Changing an antibody Fv against a putative pterin-4-alpha-carbinolamine dehydratase

The surface this Fv covers is mostly helical and runs out to the target's C-terminus, with exposed glutamates, some basic side chains and a small hydrophobic patch. It belongs to a putative pterin-4-alpha-carbinolamine dehydratase from bacteria.

Target sequence: MELISFHNIQNFLIELPGWKFENKCLVKEFKFNDYMAGITFVNRLAEQAEGENHHPDLEIGWCRVLVSCTSHDLGGVTDKDVMLAKIAEELF

Starting Fv: VH: QVQLQESGPGLVKPSQTLSLTCSFSGFSISTSKGGFGWIRQPSGKGLEWLAHILRFDIAYYNPSLKSRLTISKDTSKNQVSLKITSVTAADTAVYFCARIPMKLNEADSWGQGTLVTVSS VL: DIQMTQSTSSLSASVGDRVTITCRASQSKSKEANWYQQKPGKAVKLLIYWNSNLESGVPSRFSGSGSGTDYTLTISSLQQEDFATYFCQQLYYYMLTFGQGTKLEIK

The two are predicted to dock like this:
């Protein structure tokens, strides 16, 4: 597992609408029609993260969830972070 | 209306590779969220999930069969395919394709199934 | 891995009966179960998702519940068209696991 270059991250972002690369993280804010839909999304994503043994940082607000993916041990974005972003899109 | 149609060989000899294709109509698999995959049922027995593939080509396989399975997607033909290598009589079953959205953890649309018999 | 067990393989009942089919998960990692109906010559049909939610077009005589690792499907007043095989299912992480099925037959 190795860090993805800035150039290759931009290519992945073309396929991931609404995602940004900021502060060495892939980030997106997801918005929901009701509060519990956001909590359900968080629980689903947590199950995937536990299975992959790779976890995003999550910030939960009113009907919105900020998802931040990075590999803290490497200080940047890896293929596992891109996979989590793709999984978040499948769940939303 | 979403429709799923399985296509398979009917009869396969032991040790050969079984190839299955699912054709989708009523939506595009290239842009639709959710997984697409395969579930089988041996005669008089229960349902066994085999594999599914997500929109972004993340593929998941039943761990007990993983070494023999390959799932693939052909977006130009709007099709999902499964290959099973080194088949035996235990692979004789009705094979269903299904849509498996991750959001609700359910198989919400199923094909009618196609029978595959593994016999000498 | 989660294993789903339907301890009853066959159940006999009459039209009008209240029928309950049970299912048990080997682990409590997923707290939700789905239920499916299979009739010969027909596509498998999703009935109940996430324990208690009816899929669109499913009659209200079908209901479901779950507690801990135990899940149930209930038919409040059995109709002729309800004689079929019923499967429970969970998905955890990426793995779909089905129960063995319970065949509901005419008494």
């Amino acid at each position: 597992m190795e860090l993805i270059s800035f150039h290759n991250i931009q290519n992945f972002l073309i396929e991931l609408p609404g995602w940004k690369f900021e502060n060495k993280c892939l980030v997106k804010e997801f918005k929901f029609n009701d509060y519990m839909a956001g909590i359900t999304f968080v629980n689903r994503l947590a199950e995937q993260a536990e299975g992959e043994n790779h976890h995003p940082d999550l910030e939960i607000g009113w009907c919105r969830v900020l998802v931040s993916c990075t590999s803290h041990d490497l200080g940047g974005v890896t293929d596992k972070d891109v996979m989590l972003a793709k999984i978040a899109e499948e769940l939303f | 209306q979403v429709q799923l149609q399985e296509s398979g060989p009917g009869l396969v000899k032991p040790s050969q590779t079984l190839s299955l294709t699912c054709s989708f109509s009523g939506f595009s698999i290239s842009t639709s969220k959710g997984g697409f995959g395969w579930i089988r049922q041996p005669s008089g027995k229960g349902l066994e999930w085999l594999a599914h593939i997500l929109r972004f080509d993340i593929a998941y396989y039943n761990p007990s069969l993983k070494s023999r399975l390959t799932i693939s997607k052909d977006t130009s033909k709007n099709q999902v395919s499964l290959k099973i290598t080194s088949v035996t009589a235990a692979d004789t079953a009705v094979y269903f394709c299904a849509r498996i959205p991750m959001k609700l953890n359910e198989a919400d649309s199923w094909g009618q199934g196609t029978l595959v018999t593994v016999s000498s | 891995d989660i294993q789903m067990t339907q301890s009853t393989s066959s159940l006999s009942a009459s039209v009008g009966d209240r029928v309950t089919i049970t299912c048990r998960a080997s682990q409590s990692k997923s707290k939700e179960a789905n239920w499916y109906q299979q009739k010969p010559g027909k596509a498998v049909k999703l009935l109940i998702y996430w324990n208690s939610n009816l899929e669109s077009g499913v009659p209200s005589r079908f209901s479901g519940s779950g507690s801990g690792t135990d899940y149930t499907l209930t038919i409040s007043s059995l109709q002729q068209e309800d004689f079929a095989t019923y499967f429970c299912q969970q998905l955890y992480y990426y793995m779909l696991t089905f129960g063995q099925g319970t065949k509901l037959e005419i008494k």

All interfaces here are generated by a model, and the effects on binding are predicted from them, not measured. Numbering is sequential along each chain, not by an antibody scheme. Binder residues carry VH or VL, and residues without a prefix are the target's. Each step starts from the reference, meaning the best design so far.

1. VL Y93K replaces a CDR-L3 tyrosine that lies against Q48, G51 and E52 and hydrogen bonds with each. If it is introduced, the predicted verdict is a large impairment of binding, so the starting design remains the reference. The model finds no reliable placement for the variant. A thin, flexible lysine may be a poor substitute for a flat ring over the helix at G51.

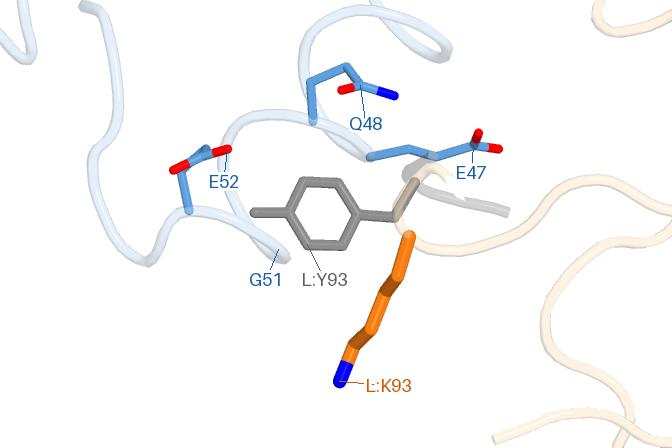
VL Y93K laid onto the earlier design's pose, with the old side chain gray, the new one orange, and target E47, Q48, G51 and E52 blue. The close-ups each come from a single predicted structure, whose polar contacts are dashed; the text goes by what most predictions agree on, which may be fewer bonds.

2. VH F56L comes with VL Y94F. The CDR-H2 phenylalanine rests on E15, L16, K86 and E89, while the CDR-L3 tyrosine has no lasting contact. Compared with the reference, this binder shows a loss of predicted affinity and is set aside. The leucine keeps K86 and E89 and makes backbone hydrogen bonds to K86 and E90, but no longer reaches E15 or L16. VL F94 only grazes Q48. Neither change can be blamed separately.

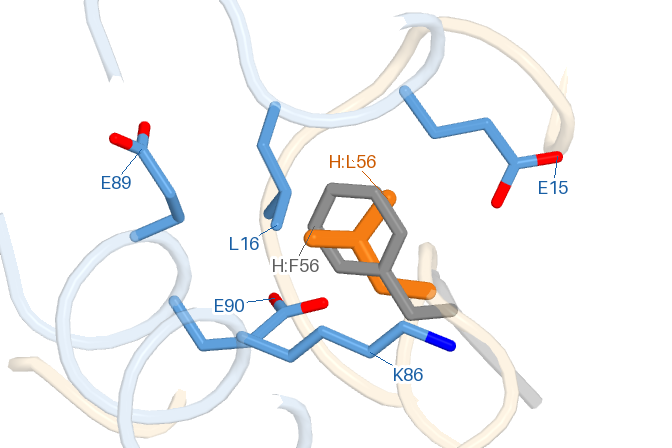
VH F56L with target E15, L16, K86, E89 and E90.

3. VL Y94F and VL M95R alter neighbouring CDR-L3 residues, neither in steady contact with the target. With this pair, binding is expected to fall far below the reference, and both are dropped. No dependable bound structure emerges. One possibility is that a charged arginine disturbs the loop's own packing.

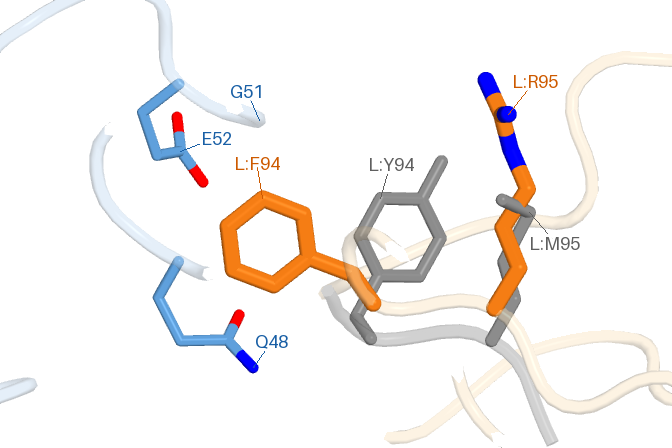
VL Y94F and VL M95R with target Q48, G51 and E52.

4. VH F56L is paired with VH N105R, replacing the ring on E15, L16, K86 and E89 and a CDR-H3 asparagine that brushes R44 and E47. The pair seems to help predicted binding and becomes the reference. The leucine retains K86 and E89. The arginine forms a salt bridge with E47 and lies against R44 despite their like charges. Elsewhere, VH K103 reaches L91 and F92, and VL E32 pairs with R44. The new salt bridges plausibly contribute, though the arginine is never tested alone.

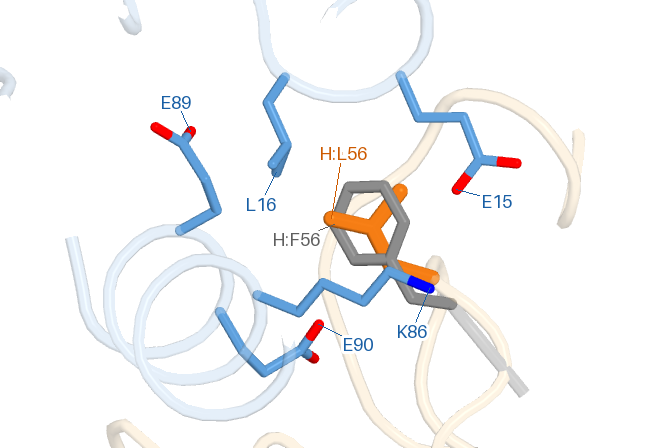
VH F56L beside target E15, L16, K86, E89 and E90.

5. VL Y93R and VL Y94F replace the tyrosine covering Q48, G51 and E52 and its unengaged neighbour. If both go in, the computed verdict is essentially no change, and the reference stands. The arginine sits on E47 and G51 and forms a salt bridge with E47, but gives up the bonds to E52. VL F94 settles against Q48, I87, E90 and L91. Gains and losses may cancel.

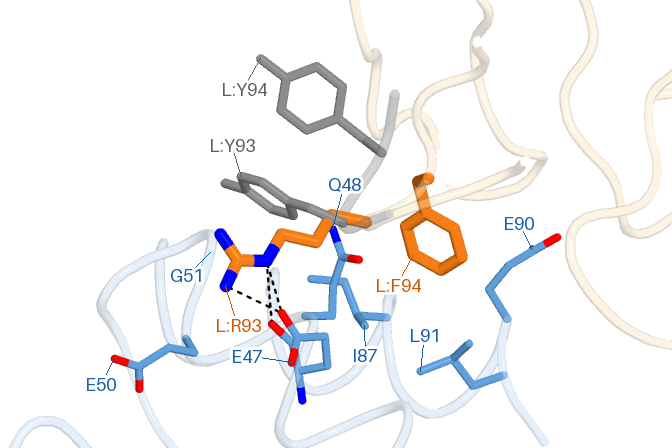
VL Y93R and VL Y94F with target E47, Q48, G51, I87, E90 and L91.

6. VH M102L accompanies VL Y94F. The CDR-H3 methionine leans on Q48, and the tyrosine has no steady partner. Against the reference, this binder shows a gain in predicted affinity, and both changes are carried forward. VH L102 contacts E90, while VL F94 covers Q48, I87 and L91 and bonds to Q48 through its backbone. VH R55 also gains a salt bridge with E90. Without its hydroxyl, the ring probably suits the hydrophobic patch better, but the credit belongs to the pair.

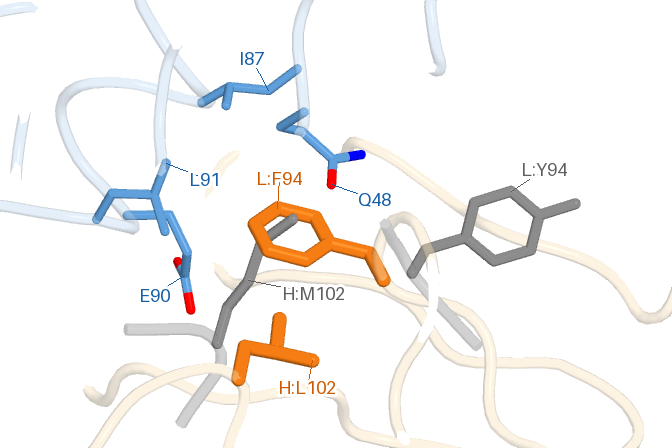
VL Y94F and VH M102L with target Q48, I87, E90 and L91.

7. VH K103N and VL F94Q put amides in place of a lysine touching L91 and the ring on Q48, I87 and L91. Binding is expected to decrease sharply, so the reference is kept. The variant cannot be placed with confidence. Presumably these polar groups cover L91 less well than a ring and the lysine's hydrocarbon stem.

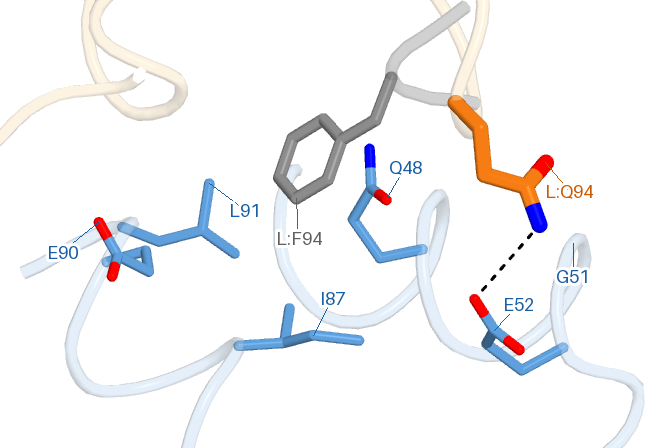
VL F94Q with target Q48, I87, E90 and L91.

8. VL Y93W and VL F94Y exchange two aromatics, the first lying on E47 and G51, the second on Q48, I87 and L91. Together they seem not to matter for modelled binding and are not adopted. The tryptophan spreads over Q48, G51 and E52 and hydrogen bonds to E52, while VL Y94 loses steady contact. The larger ring may make up for its neighbour's withdrawal.

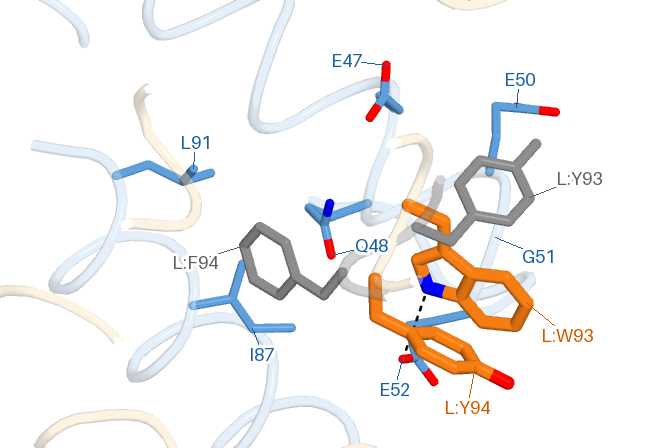
VL Y93W and VL F94Y with target E47, Q48, G51, E52, I87 and L91.

9. VH K33G and VH G34K shift a lysine one place along CDR-H1. The original lysine rests on E90 and bonds to the F92 backbone, and the glycine backbone bonds to E90. If the swap is made, the predicted verdict is impairment, and the reference stays. Both new residues merely skim E90. Net charge is unchanged, which suggests that placement and backbone shape matter here.

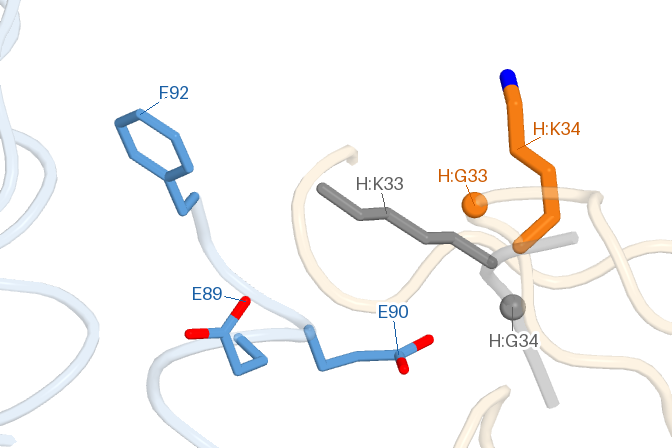
VH K33G and VH G34K with target E89, E90 and F92.

10. VH I58D and VL Y93W replace the CDR-H2 isoleucine on M83 and K86 and the tyrosine on E47 and G51. Relative to the reference, this binder shows a large loss of computed affinity and is discarded. It has no trustworthy pose. Since tryptophan is tolerated in step 8, suspicion falls on putting a carboxylate against hydrophobic M83, even with K86 nearby.

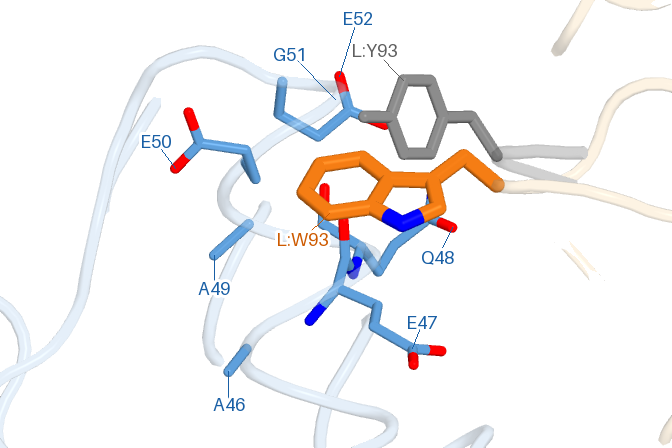
VL Y93W laid onto the earlier design's pose, with target A46 through E52.

11. VH R55N shortens a CDR-H2 arginine that pairs with E90 and hydrogen bonds to the E89 backbone. With this change alone, binding is expected to drop far below the reference, so arginine stays. The asparagine offers only a backbone bond to E90, and neighbouring VH L56 loses its bond to K86. Reach and positive charge probably both count at this acidic helix end.

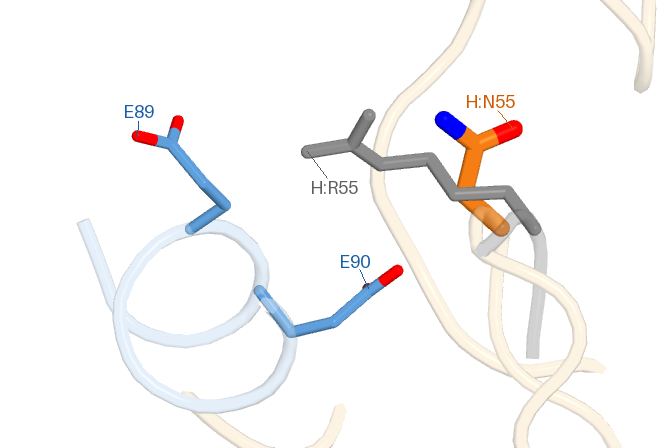
VH R55N with target E89 and E90.

12. VH E106N neutralizes a CDR-H3 glutamate close to the similarly charged E90. It seems to make little difference to predicted binding, and the reference holds. The asparagine has no steady contact. VH G35 gains a backbone bond to E90, while VH R55 loses its salt bridge there, so any relief of repulsion may be offset by rearrangement.

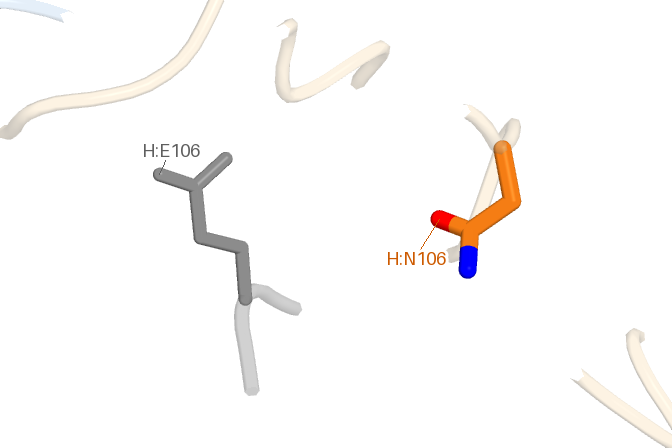
VH E106N with the old binder laid onto the new pose and no target residue close enough to draw.

13. VH K33N and VL F94R replace the lysine at E90 and F92 and the ring over Q48, I87 and L91. If they are introduced, the modelled verdict is weaker binding, and neither is kept. The asparagine hardly reaches F92, and the arginine only brushes Q48. The shorter reach in CDR-H1 and a charged group facing a hydrophobic patch could each contribute.

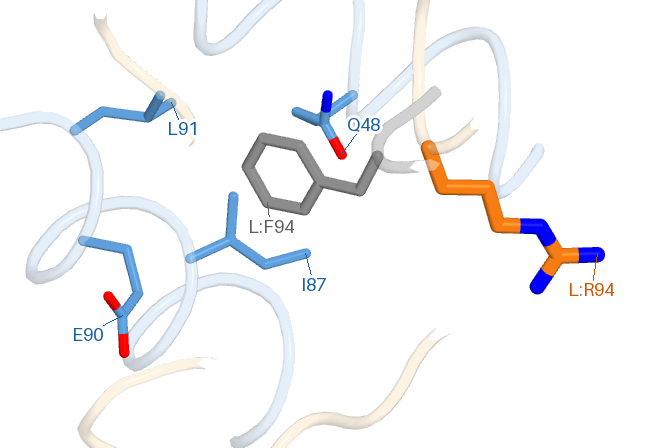
VL F94R with target Q48, I87, E90 and L91.

14. VH Y60V and VL Y93R remove a CDR-H2 tyrosine that hydrogen bonds to E52 and the tyrosine lying on E47 and G51. Compared with the reference, the variant shows a large loss of predicted affinity and is dropped. Valine makes no steady contact, while arginine still lies on Q48 and G51. The missing bond to E52 is a plausible cause, although the changes are not separated and CDR-H1 also loses contacts with E90.

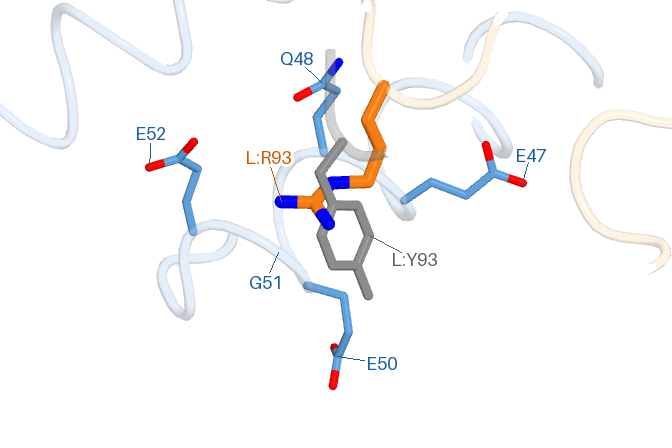
VL Y93R with target E47, Q48, G51 and E52.

15. VH L54Y enlarges a CDR-H2 leucine that sits against E90. Binding is expected to decrease greatly relative to the reference, so leucine is retained. The tyrosine still touches E90, and the contacts do not explain the loss. Crowding among the loops around E90 is one guess.

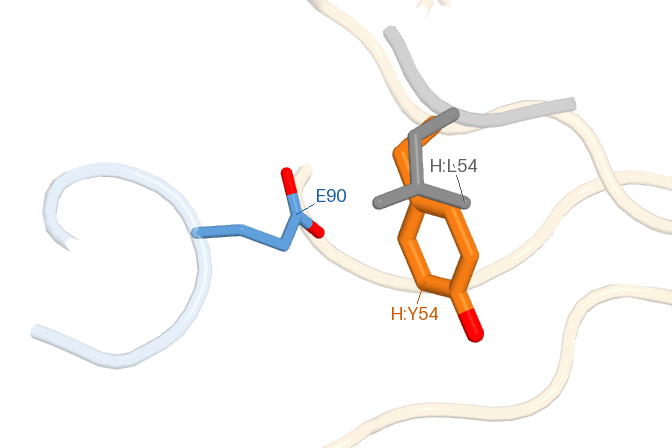
VH L54Y with target E90.

16. VH K33T and VH R55K alter the lysine at E90 and F92 and the arginine holding E89 and E90. The pair seems to hurt predicted binding badly and is left behind. Both replacements have only glancing contact with E90. Lysine keeps the charge at VH 55 but may lack the reach and hydrogen bonding geometry of arginine, though the threonine could share the blame.

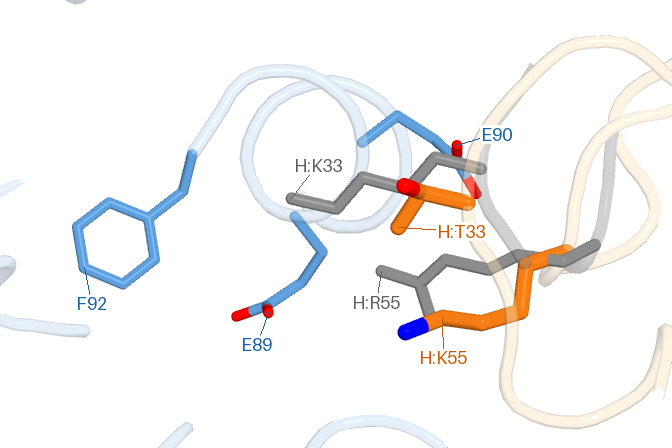
VH K33T and VH R55K with target E89, E90 and F92.

17. VH I58H and VH Y60P replace the isoleucine on M83 and K86 and the tyrosine bonded to E52. If both are introduced, the predicted verdict is severe impairment, leaving the reference in place. The model settles on no convincing complex. Histidine is more polar than isoleucine, and proline lacks the hydroxyl and may distort the CDR-H2 backbone.

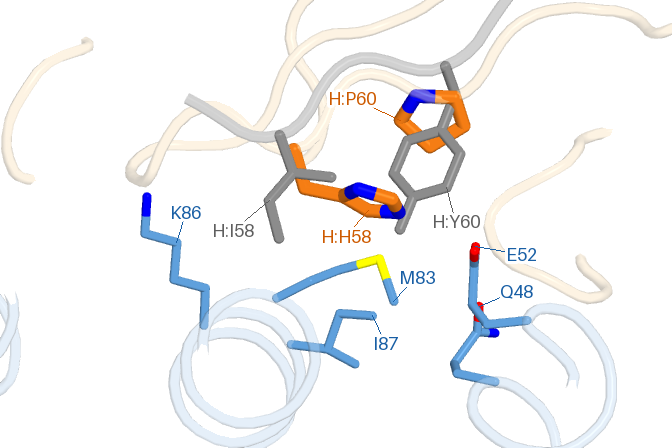
VH I58H and VH Y60P with target Q48, E52, M83, K86 and I87.

18. VL Y92R replaces a CDR-L3 tyrosine with no steady target contact in the reference. This binder shows a gain in predicted affinity and becomes the new reference. The arginine only just touches E47, so direct contacts explain little. Longer-range attraction to this glutamate-rich helix is a reasonable inference.

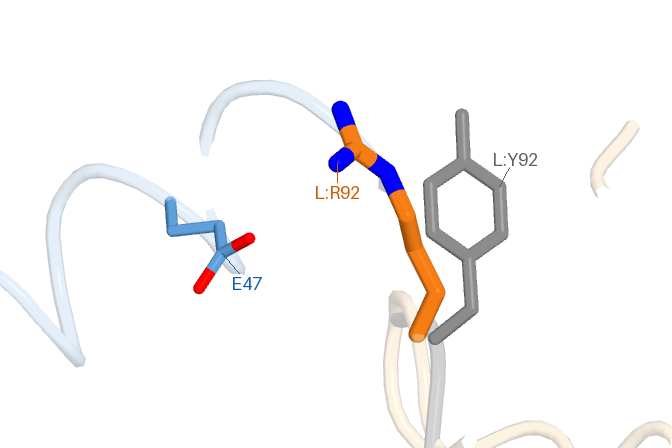
VL Y92R with target E47.

The best design overall comes from step 18 and carries VH F56L, VH M102L, VH N105R, VL Y92R and VL Y94F. It is predicted to bind far better than the starting Fv, and its interface is modelled with confidence.

Final Fv: VH: QVQLQESGPGLVKPSQTLSLTCSFSGFSISTSKGGFGWIRQPSGKGLEWLAHILRLDIAYYNPSLKSRLTISKDTSKNQVSLKITSVTAADTAVYFCARIPLKLREADSWGQGTLVTVSS VL: DIQMTQSTSSLSASVGDRVTITCRASQSKSKEANWYQQKPGKAVKLLIYWNSNLESGVPSRFSGSGSGTDYTLTISSLQQEDFATYFCQQLRYFMLTFGQGTKLEIK

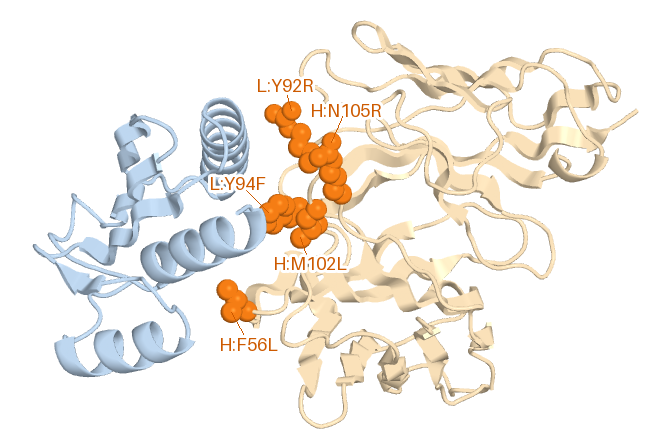
The whole final complex, with the target pale blue, the binder pale orange and the side chains that differ from the start as orange spheres.

The predictions favor a binder that closely surrounds E90 near the target's C-terminus. That means arginine at VH 55, lysine at VH 33 followed by a glycine whose backbone bonds to E90, and leucines at VH 54 and VH 102. Along the same helix they favor nonpolar contact, with VH L56 on K86, VH I58 on M83 and K86, VL F94 on I87 and L91, and the long VH K103 side chain on L91.

On the helix bearing E47 to E52, they favor a broad, flat side chain at VL 93, tyrosine at VH 60 to reach E52, and positive charge near E47. VL K31 makes the salt bridge to E47 in the final model, with VL R92 nearby. VH R105 makes one when introduced, but is not among the final contacts.

The clearest things to avoid, each with a large predicted loss on its own, are lysine at VL 93, asparagine at VH 55 and tyrosine at VH 54. Paired changes argue less directly against glutamine or arginine at VL 94, arginine at VL 95, polar residues at VH 58, and giving up VH K33 or VH Y60.